Researcher: The target is an Hpt domain-containing protein from unclassified Anaerocolumna.

Target sequence: MDEIIVDIYSFRKDAGLDYDTLKELYFIFAEEIIQEKNEINTYLEQNKAEELLPVVHKMKGIASSYRTPVILEIAVGLESKLKNKDFDTLEPVINQLNKAIAQVADAIALYFQN

Starting antibody Fv, numbered sequentially along its heavy (HC) and light (LC) chains: VH: EVKLEESGGGLVQPGGSMKLSCAASGFNLSIFRMDWVRQSPEKGLEWVAEIGYKPKDYAIHYAESVKGRFTVSRDDSKSSVYLQMNSLRAEDTGIYYCSGLFYRYWGQGTLVTVSA VL: QVVLTQSPGIMSASPGEKVTITCSASSSVSLLYWFQQKPGTSPKLWIYSASNLISGVPARFRGSGSGTSYSLTISRMEAEDAATYYCQQAFDYPYTFGGGTKLEIK

Predicted structure:
């Protein structure tokens, strides 16, 4: 099944923004998501799973706003595990999240390369 | 063109109430979170509150200094965000800005003066 | 609460002089913004994610740093750069600003 990586076209129409403003916002979004990913990986390496929930919650919010359903779906699942203190299965989900973020960043760069 | 315009500031006595408005144009407010930031000579810039684009308990956050006294809300059909300020203190005096889209856009600010 | 400490509070620089403004965080942050503000105007987002210039910001500006130590550098001061600069962390609630650095032209 195909998954929508990032729906920039739909977001542009819904947001009512011109191309240059949209490009700037998506670049800011990409940098923010990458920094949040780095923080998540650092907390995981430090065995501080309880510190993840605020970061994941924030990531979920902006992924929804910027139409990145792959990130959103994984973040919802990760948030659920964290709320239930199901820490034993975090690493595979965070690995999926890391891959999804890389895919989204690449898709954004490709969309706006012109 | 994205524009944010604050209104509703003025002079108010300590213990009083005031409601600020932020009107958004040039974009669809309903899919963005928005922040209130205030500024005074004594404290500089101070974040006040954030409201998410779908209001829920977890999507609203307040600075400790205003929690319990201020309520942020939104009306997407009017492209507006609001800040209800109750039990006002002299320390709440300042210019109040709304800001959004990763702080890329700010309104011109509205002055709130809390003085006897 | 993450406290951001800016240094210096006030400084003057001659045209062409290199300027460095620092922002120190009480704990590690990952989402650090810089704002420029001139008297009578709203803050303007200047640098996002520590090092990325907003479109239209002159190339003489540079942001750097990570963790708890951040800086804004102007390679050669211009008169139009006289302003107050604020850092902000937007990672952990409550979001916090530095106290500001007022940069004056000599």
């Amino acid at each position: 099944m195909d998954e929508i990586i990032v729906d920039i076209y739909s977001f542009r129409k819904d947001a009512g923004l011109d191309y240059d403003t949209l490009k700037e916002l998506y670049f800011i979004f990409a940098e923010e998501i990458i920094q949040e990913k780095n923080e998540i990986n650092t907390y995981l390496e430090q065995n501080k799973a309880e510190e993840l929930l605020p970061v994941v919650h924030k990531m979920k919010g902006i992924a929804s706003s910027y139409r990145t359903p792959v990130i959103l779906e994984i973040a919802v699942g990760l948030e659920s595990k964290l709320k239930n203190k199901d820490f034993d299965t975090l690493e595979p989900v965070i690995n999926q999240l890391n891959k999804a973020i890389a895919q989204v960043a690449d898709a954004i760069a490709l969309y706006f390369q012109n | 063109e994205v524009k944010l315009e604050e209104s509703g500031g003025g002079l108010v006595q300590p213990g009083g109430s005031m409601k600020l408005s932020c009107a958004a144009s040039g974009f669809n407010l309903s899919i963005f979170r928005m922040d209130w930031v205030r500024q005074s000579p004594e404290k500089g810039l101070e974040w006040v509150a954030e409201i998410g684009y779908k209001p829920k308990d977890y999507a609203i956050h307040y600075a400790e200094s205003v929690k319990g006294r201020f309520t942020v809300s939104r009306d997407d059909s009017k492209s507006s965000v609001y800040l209800q300020m109750n039990s006002l203190r002299a320390e709440d005096t300042g210019i109040y800005y709304c800001s959004g889209l990763f702080y890329r856009y700010w309104g011109q600010g509205t002055l709130v003066t809390v003085s006897a | 609460q993450v406290v951001l400490t800016q240094s210096p509070g006030i400084m003057s620089a001659s045209p062409g002089e290199k300027v460095t403004i620092t922002c120190s965080a009480s704990s590690s942050v990952s989402l650090l913004y810089w704002f420029q503000q001139k008297p009578g105007t709203s803050p303007k987002l200047w640098i996002y994610s520590a090092s990325n210039l907003i479109s239209g910001v002159p190339a003489r500006f540079r942001g750097s740093g990570s963790g708890t130590s951040y800086s804004l550098t102007i390679s050669r001061m211009e008169a139009e750069d006289a302003a107050t600069y604020y850092c902000q962390q937007a990672f952990d609630y409550p979001y916090t600003f530095g106290g500001g650095t007022k940069l004056e032209i000599k």

Modeller: Every structure and binding effect here is a prediction, and none has been measured.

Researcher: Does HC N28->D/L101->V outperform the starting design, our reference?

Modeller: No, it is predicted to underperform badly. In the reference, HC N28 in CDR-H1 hydrogen-bonds to the backbone of target D14 and A15, and HC L101 in CDR-H3 rests on target L17 and L25. The candidate cannot be placed reliably. An acid near D14 or a shorter hydrophobic side chain could each be responsible.

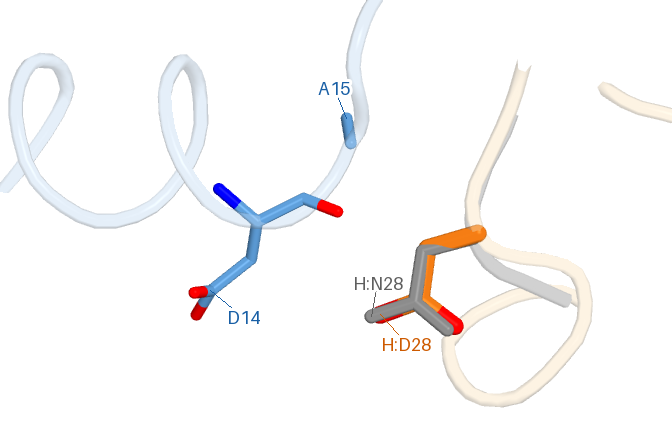
HC N28->D beside target D14 and A15, with the old side chain gray, the new one orange and target residues blue. Dashes in these pictures mark polar contacts in a single prediction; only those that persist from model to model count as bonds in the text.

Researcher: Would HC R104->L be preferred over the reference for engaging the target?

Modeller: Yes, it is predicted to bind better. The CDR-H3 arginine forms a salt bridge with target E24; leucine gives that up but lies against E24, L25 and I28. HC F32 also reaches target L25, while LC Y48 and LC I54 meet target F27 and E24, respectively. Covering this partly hydrophobic helix face seems worth more than the charge pair. This becomes the reference.

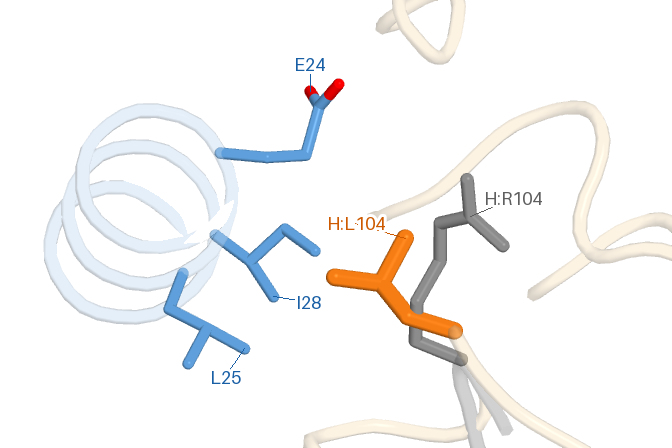
HC R104->L with target E24, L25 and I28.

Researcher: What happens to affinity when LC Y95->W is introduced?

Modeller: Predicted affinity holds steady. The CDR-L3 tyrosine hydrogen-bonds to target K58, whereas tryptophan makes no consistent contact, so that bond appears dispensable. The reference is unchanged.

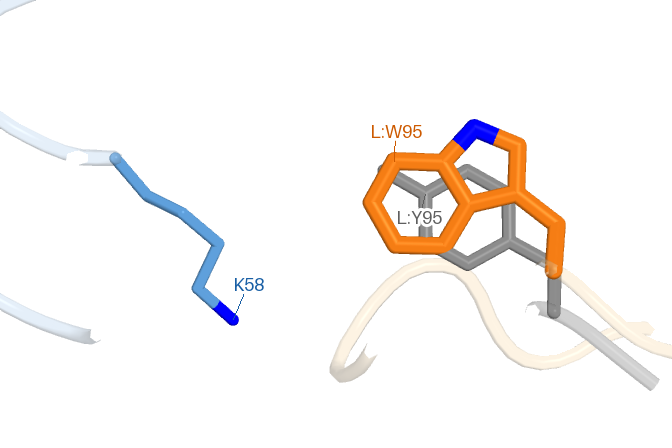
LC Y95->W near target K58.

Researcher: Is my colleague correct that HC F102->S/LC F91->Y binds more poorly than the reference?

Modeller: No, it is predicted to bind more strongly. In CDR-H3, serine keeps the contact with target I28 but lets go of F29 and Y66. In CDR-L3, tyrosine shifts from target E39 and V55 to E36 and E39, hydrogen-bonding to E39 and, through its backbone, to K58. A hydroxyl plausibly suits that acidic patch, though neither mutation can be credited alone. Both are carried forward.

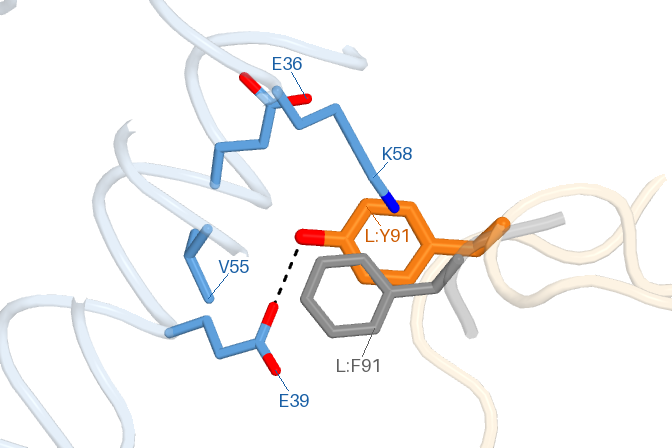
LC F91->Y among target E36, E39, V55 and K58.

Researcher: Does HC L101->W/S102->Y improve or worsen binding?

Modeller: It greatly worsens predicted binding. The existing leucine sits on target L17 and L25, and the serine on I28. With both enlarged, no dependable binding arrangement emerges. Adjacent aromatics may overcrowd CDR-H3, although position 102 has accommodated phenylalanine before.

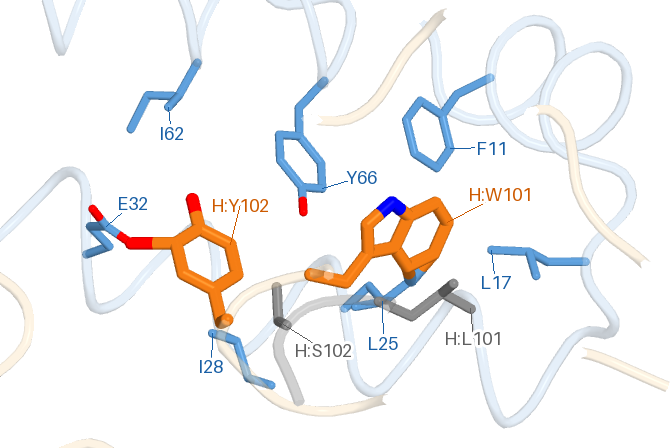
HC L101->W/S102->Y with target residues including L17, L25, I28 and Y66.

Researcher: Does LC S30->N/Y48->W outperform the reference?

Modeller: No, it falls far short in the prediction. Asparagine in CDR-L1 settles against target Q35, which serine only grazes, and tryptophan at framework position 48 touches the same target F27, I28 and E31 as tyrosine. These contacts don't account for the drop.

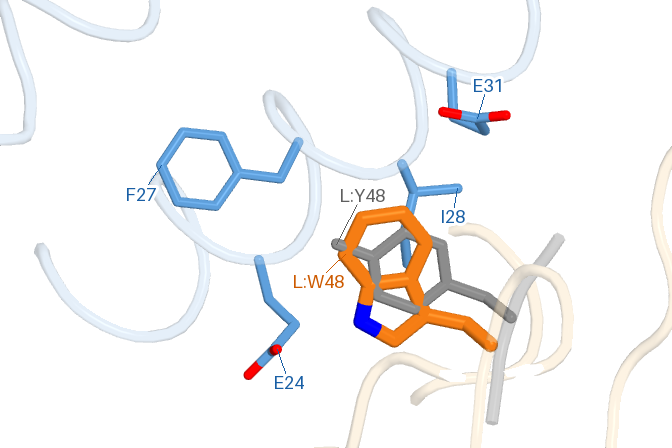
LC Y48->W with target E24, F27, I28 and E31.

Researcher: Would HC F32->D/LC S30->H be preferred over the reference?

Modeller: No, neither is predicted to bind better. Aspartate in CDR-H1 abandons the phenylalanine's hydrophobic contacts with target F11, A15 and L25. Meanwhile, histidine hydrogen-bonds to target Q35, and HC P55 meets target S65. Gains may offset losses, and the reference stays.

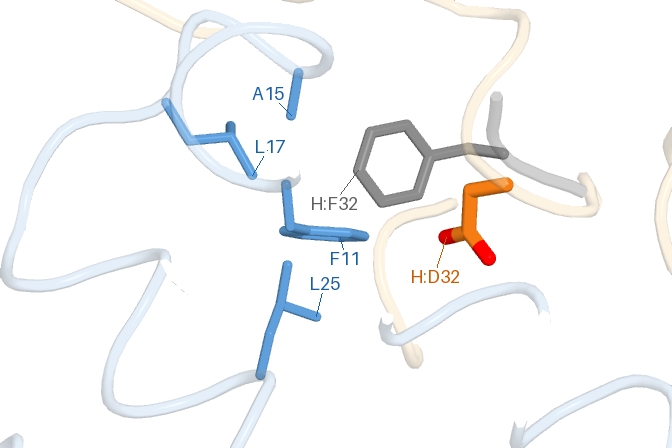
HC F32->D near target F11, A15, L17 and L25.

Researcher: What happens to affinity with HC L101->N/L104->P?

Modeller: Predicted affinity falls steeply. These leucines together cover target L17, E24, L25 and I28, and without them the candidate finds no convincing fit. Asparagine is probably too polar for that surface, and proline may distort CDR-H3.

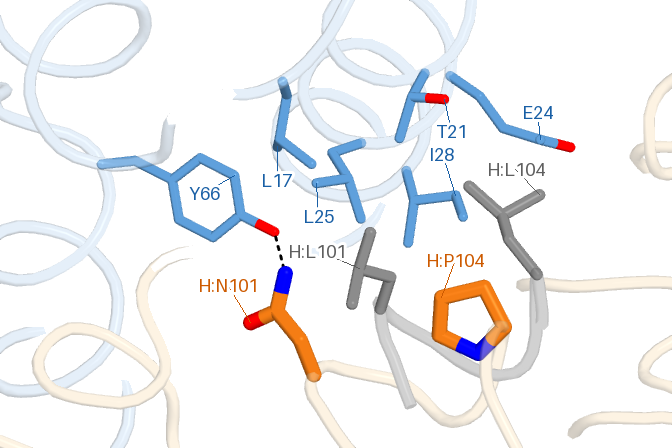
HC L101->N/L104->P with target residues including L17, E24, L25 and I28.

Researcher: My colleague thinks LC S49->R binds more poorly than the reference. Is that true?

Modeller: Yes, the prediction agrees, by a wide margin. The CDR-L2 serine hydrogen-bonds to target E31. Arginine forms a salt bridge there, touches target E32 and hydrogen-bonds to Q35, all of which looks favorable. The contacts leave the loss unexplained, though such a long side chain may be costly to accommodate.

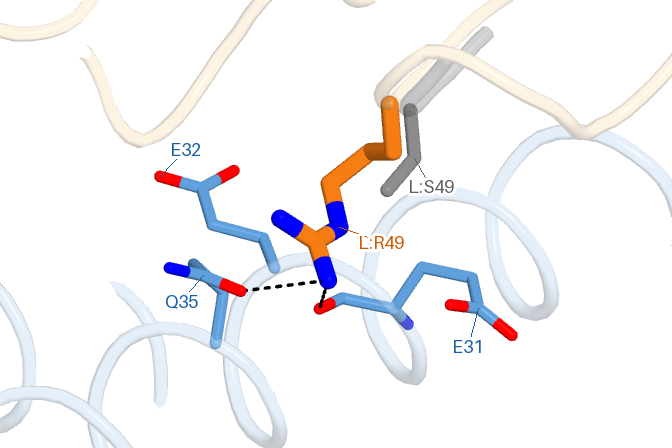
LC S49->R with target E31, E32 and Q35.

Researcher: Does HC F32->K/D57->N improve or worsen binding?

Modeller: It worsens modelled binding considerably. Lysine trades the ring's contacts with target F11, A15 and L25 for a hydrogen bond to Y66, while position 57 in CDR-H2 has no lasting contact either way. LC S49 also loses target E31, and LC L31 loses target Q35. Since aspartate at HC 32 is tolerated in another pairing, losing the ring may not be the whole cause.

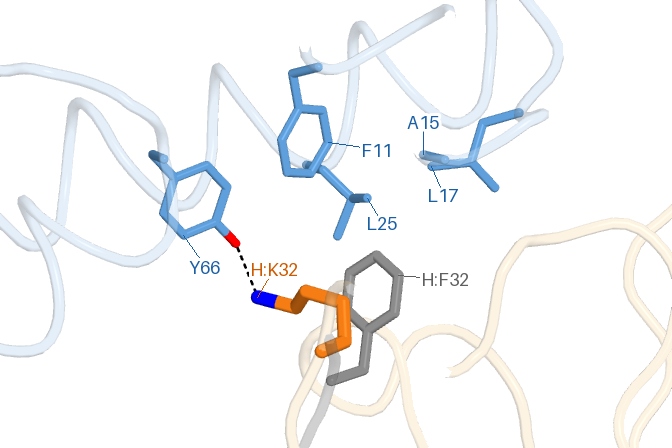
HC F32->K with target F11, A15, L17, L25 and Y66.

Researcher: Does HC G26->L/LC Y91->F outperform the reference?

Modeller: No, it is expected to underperform. HC 26 in CDR-H1 only brushes target G16 with either residue. Phenylalanine returns to target E39 and V55, giving up E36 and the tyrosine's hydrogen bonds, and LC S49 loses target E31. Those losses may matter, but replacing a glycine could also strain its loop.

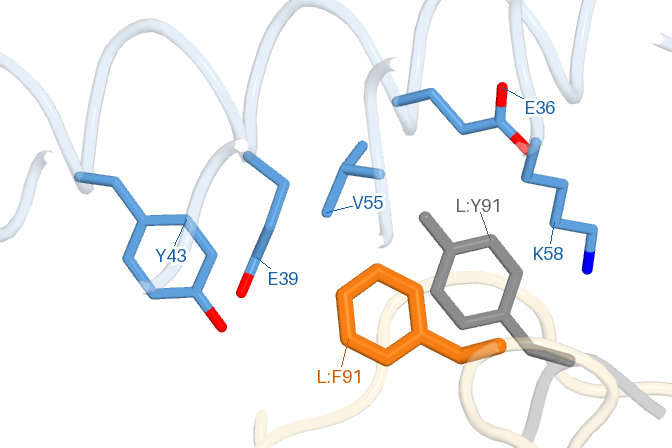
LC Y91->F with target residues including E36, E39, V55 and K58.

Researcher: Would LC N52->K be preferred over the reference?

Modeller: No, their predicted binding is alike. The CDR-L2 asparagine hardly reaches target E31, and lysine makes a salt bridge with it. The attraction may merely repay the cost of displacing water, so the reference stands.

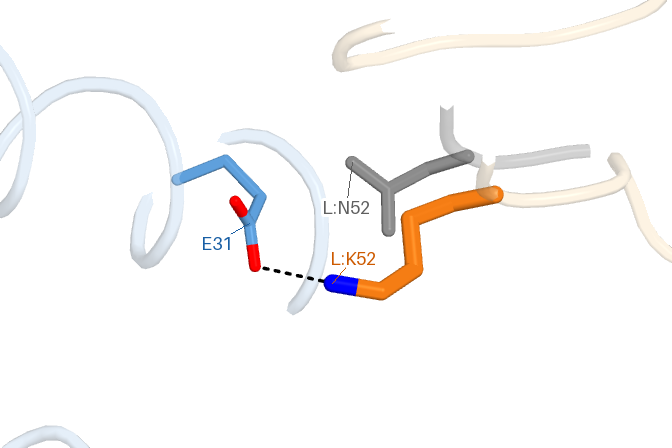
LC N52->K beside target E31.

Researcher: What happens to affinity with HC F32->M/LC S49->R?

Modeller: Computed affinity falls sharply. The phenylalanine on target F11, A15 and L25 and the serine on target E31 are both replaced, and the complex can no longer be modelled with confidence. LC S49->R is damaging by itself, so this says little about methionine.

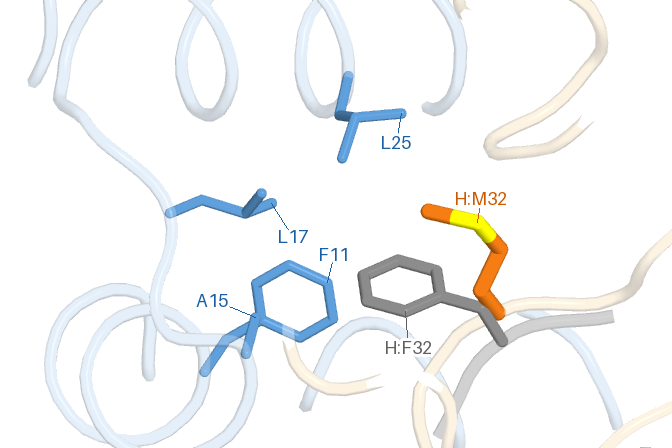
HC F32->M, laid onto the earlier design's pose, with target F11, A15, L17 and L25.

Researcher: Does HC S102->V/LC Y91->E bind more poorly, as my colleague suspects?

Modeller: No, predicted binding is comparable. Valine touches target L25 where serine touches I28. Glutamate drops the tyrosine's contacts and puts a negative charge near target E39, and LC S49 loses target E31. Valine might compensate, but the contacts don't readily explain the tie. The reference is kept.

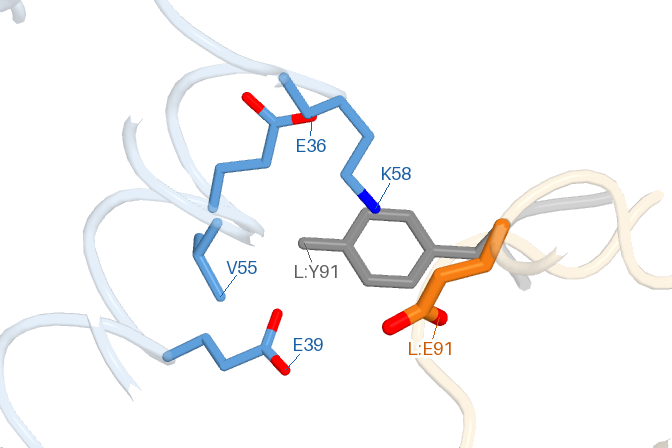
LC Y91->E with target E36, E39, V55 and K58.

Researcher: Does HC Y53->N/K56->F improve or worsen binding?

Modeller: It improves predicted binding. Both sit in CDR-H2. Asparagine loses the tyrosine's hydrogen bond to target S65, but phenylalanine lies against target K58, G61 and I62, where lysine has no stable contact. HC P55 also settles onto target G61, S64 and S65. Glycine leaves an opening on a helix that could suit a flat ring, although the mutations aren't separated. LC Y91 loses its hydrogen bond to target E39, so that bond seems optional. This is the new reference.

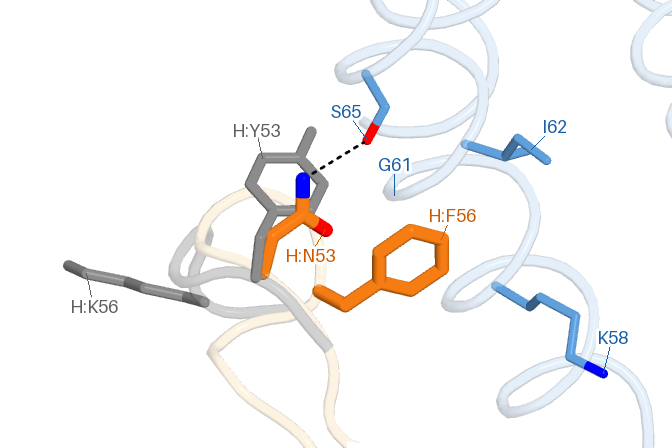
HC Y53->N/K56->F with target K58, G61, I62 and S65, the old binder laid onto the new pose.

Researcher: Does HC F56->P/LC L53->Q outperform the reference?

Modeller: No, it is predicted to bind less well. Of the ring's partners, proline retains only target G61, and HC P55 comes away from target G61, S64 and S65. LC 53 in CDR-L2 just skims target E24 before and after, so the lost CDR-H2 packing is the likelier cause.

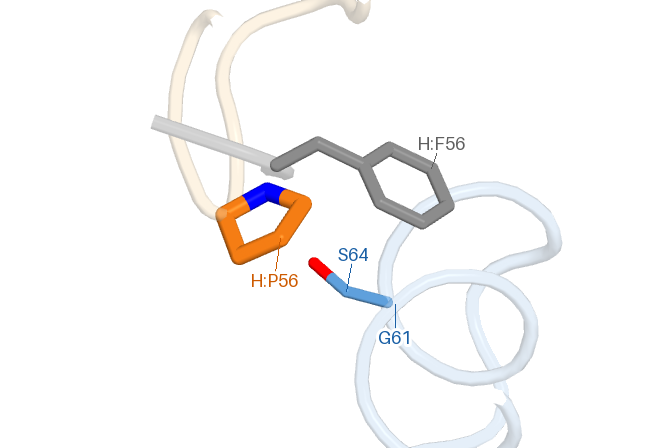
HC F56->P with target G61 and S64, the old binder laid onto the new pose.

Researcher: Would HC I31->M be preferred over the reference?

Modeller: No, the prediction favors neither. Methionine in CDR-H1 covers target F11, D14 and A15 just as isoleucine does, although HC F56 slips off target K58. Either hydrophobic side chain seems adequate, and isoleucine stays.

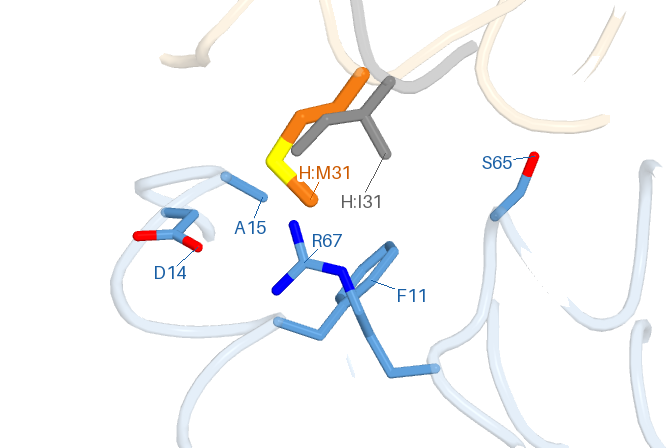
HC I31->M with target residues including F11, D14 and A15.

Researcher: Which design is best overall?

Modeller: The one carrying HC Y53->N/K56->F/F102->S/R104->L and LC F91->Y. It is predicted to bind far better than the start, with a confidently modelled interface.

Its sequence is: VH: EVKLEESGGGLVQPGGSMKLSCAASGFNLSIFRMDWVRQSPEKGLEWVAEIGNKPFDYAIHYAESVKGRFTVSRDDSKSSVYLQMNSLRAEDTGIYYCSGLSYLYWGQGTLVTVSA VL: QVVLTQSPGIMSASPGEKVTITCSASSSVSLLYWFQQKPGTSPKLWIYSASNLISGVPARFRGSGSGTSYSLTISRMEAEDAATYYCQQAYDYPYTFGGGTKLEIK

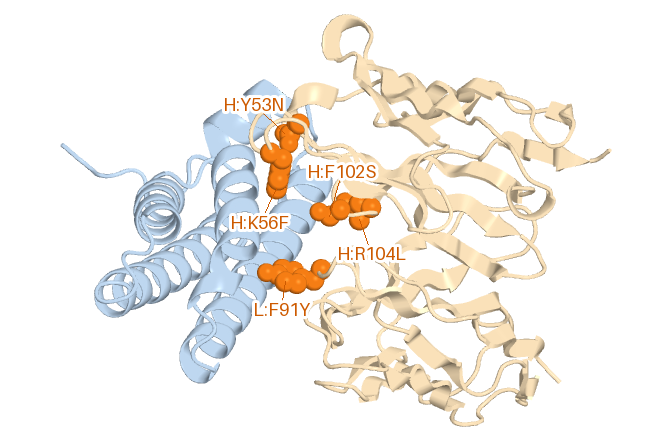
The whole final complex, with the target pale blue, the binder pale orange and side chains that differ from the start as orange spheres.

Researcher: What does this target want from a binder?

Modeller: The predictions favor hydrophobic cover on its helices. Leucines at HC 101 and HC 104 serve the patch around target L17 and L25, with the clearest evidence at 104, and a small residue suffices at HC 102. HC I31 and HC F32 cover target F11 and A15, beside the backbone hydrogen bonds from HC N28. An aromatic at HC 56, next to HC P55, suits the surface around target G61.

Along the acidic stretch from target E31 to E39, they favor keeping LC Y48 and the small, polar LC S49. Tyrosine fits at LC 91 but does not appear essential.

They argue against arginine at LC 49 and, less directly because other mutations accompany them, against replacing HC L101, lysine at HC 32, tryptophan at LC 48 and proline at HC 56 or HC 104. Pairing positive charges with the target's glutamates brings no predicted gain here, while closer hydrophobic packing appears to help.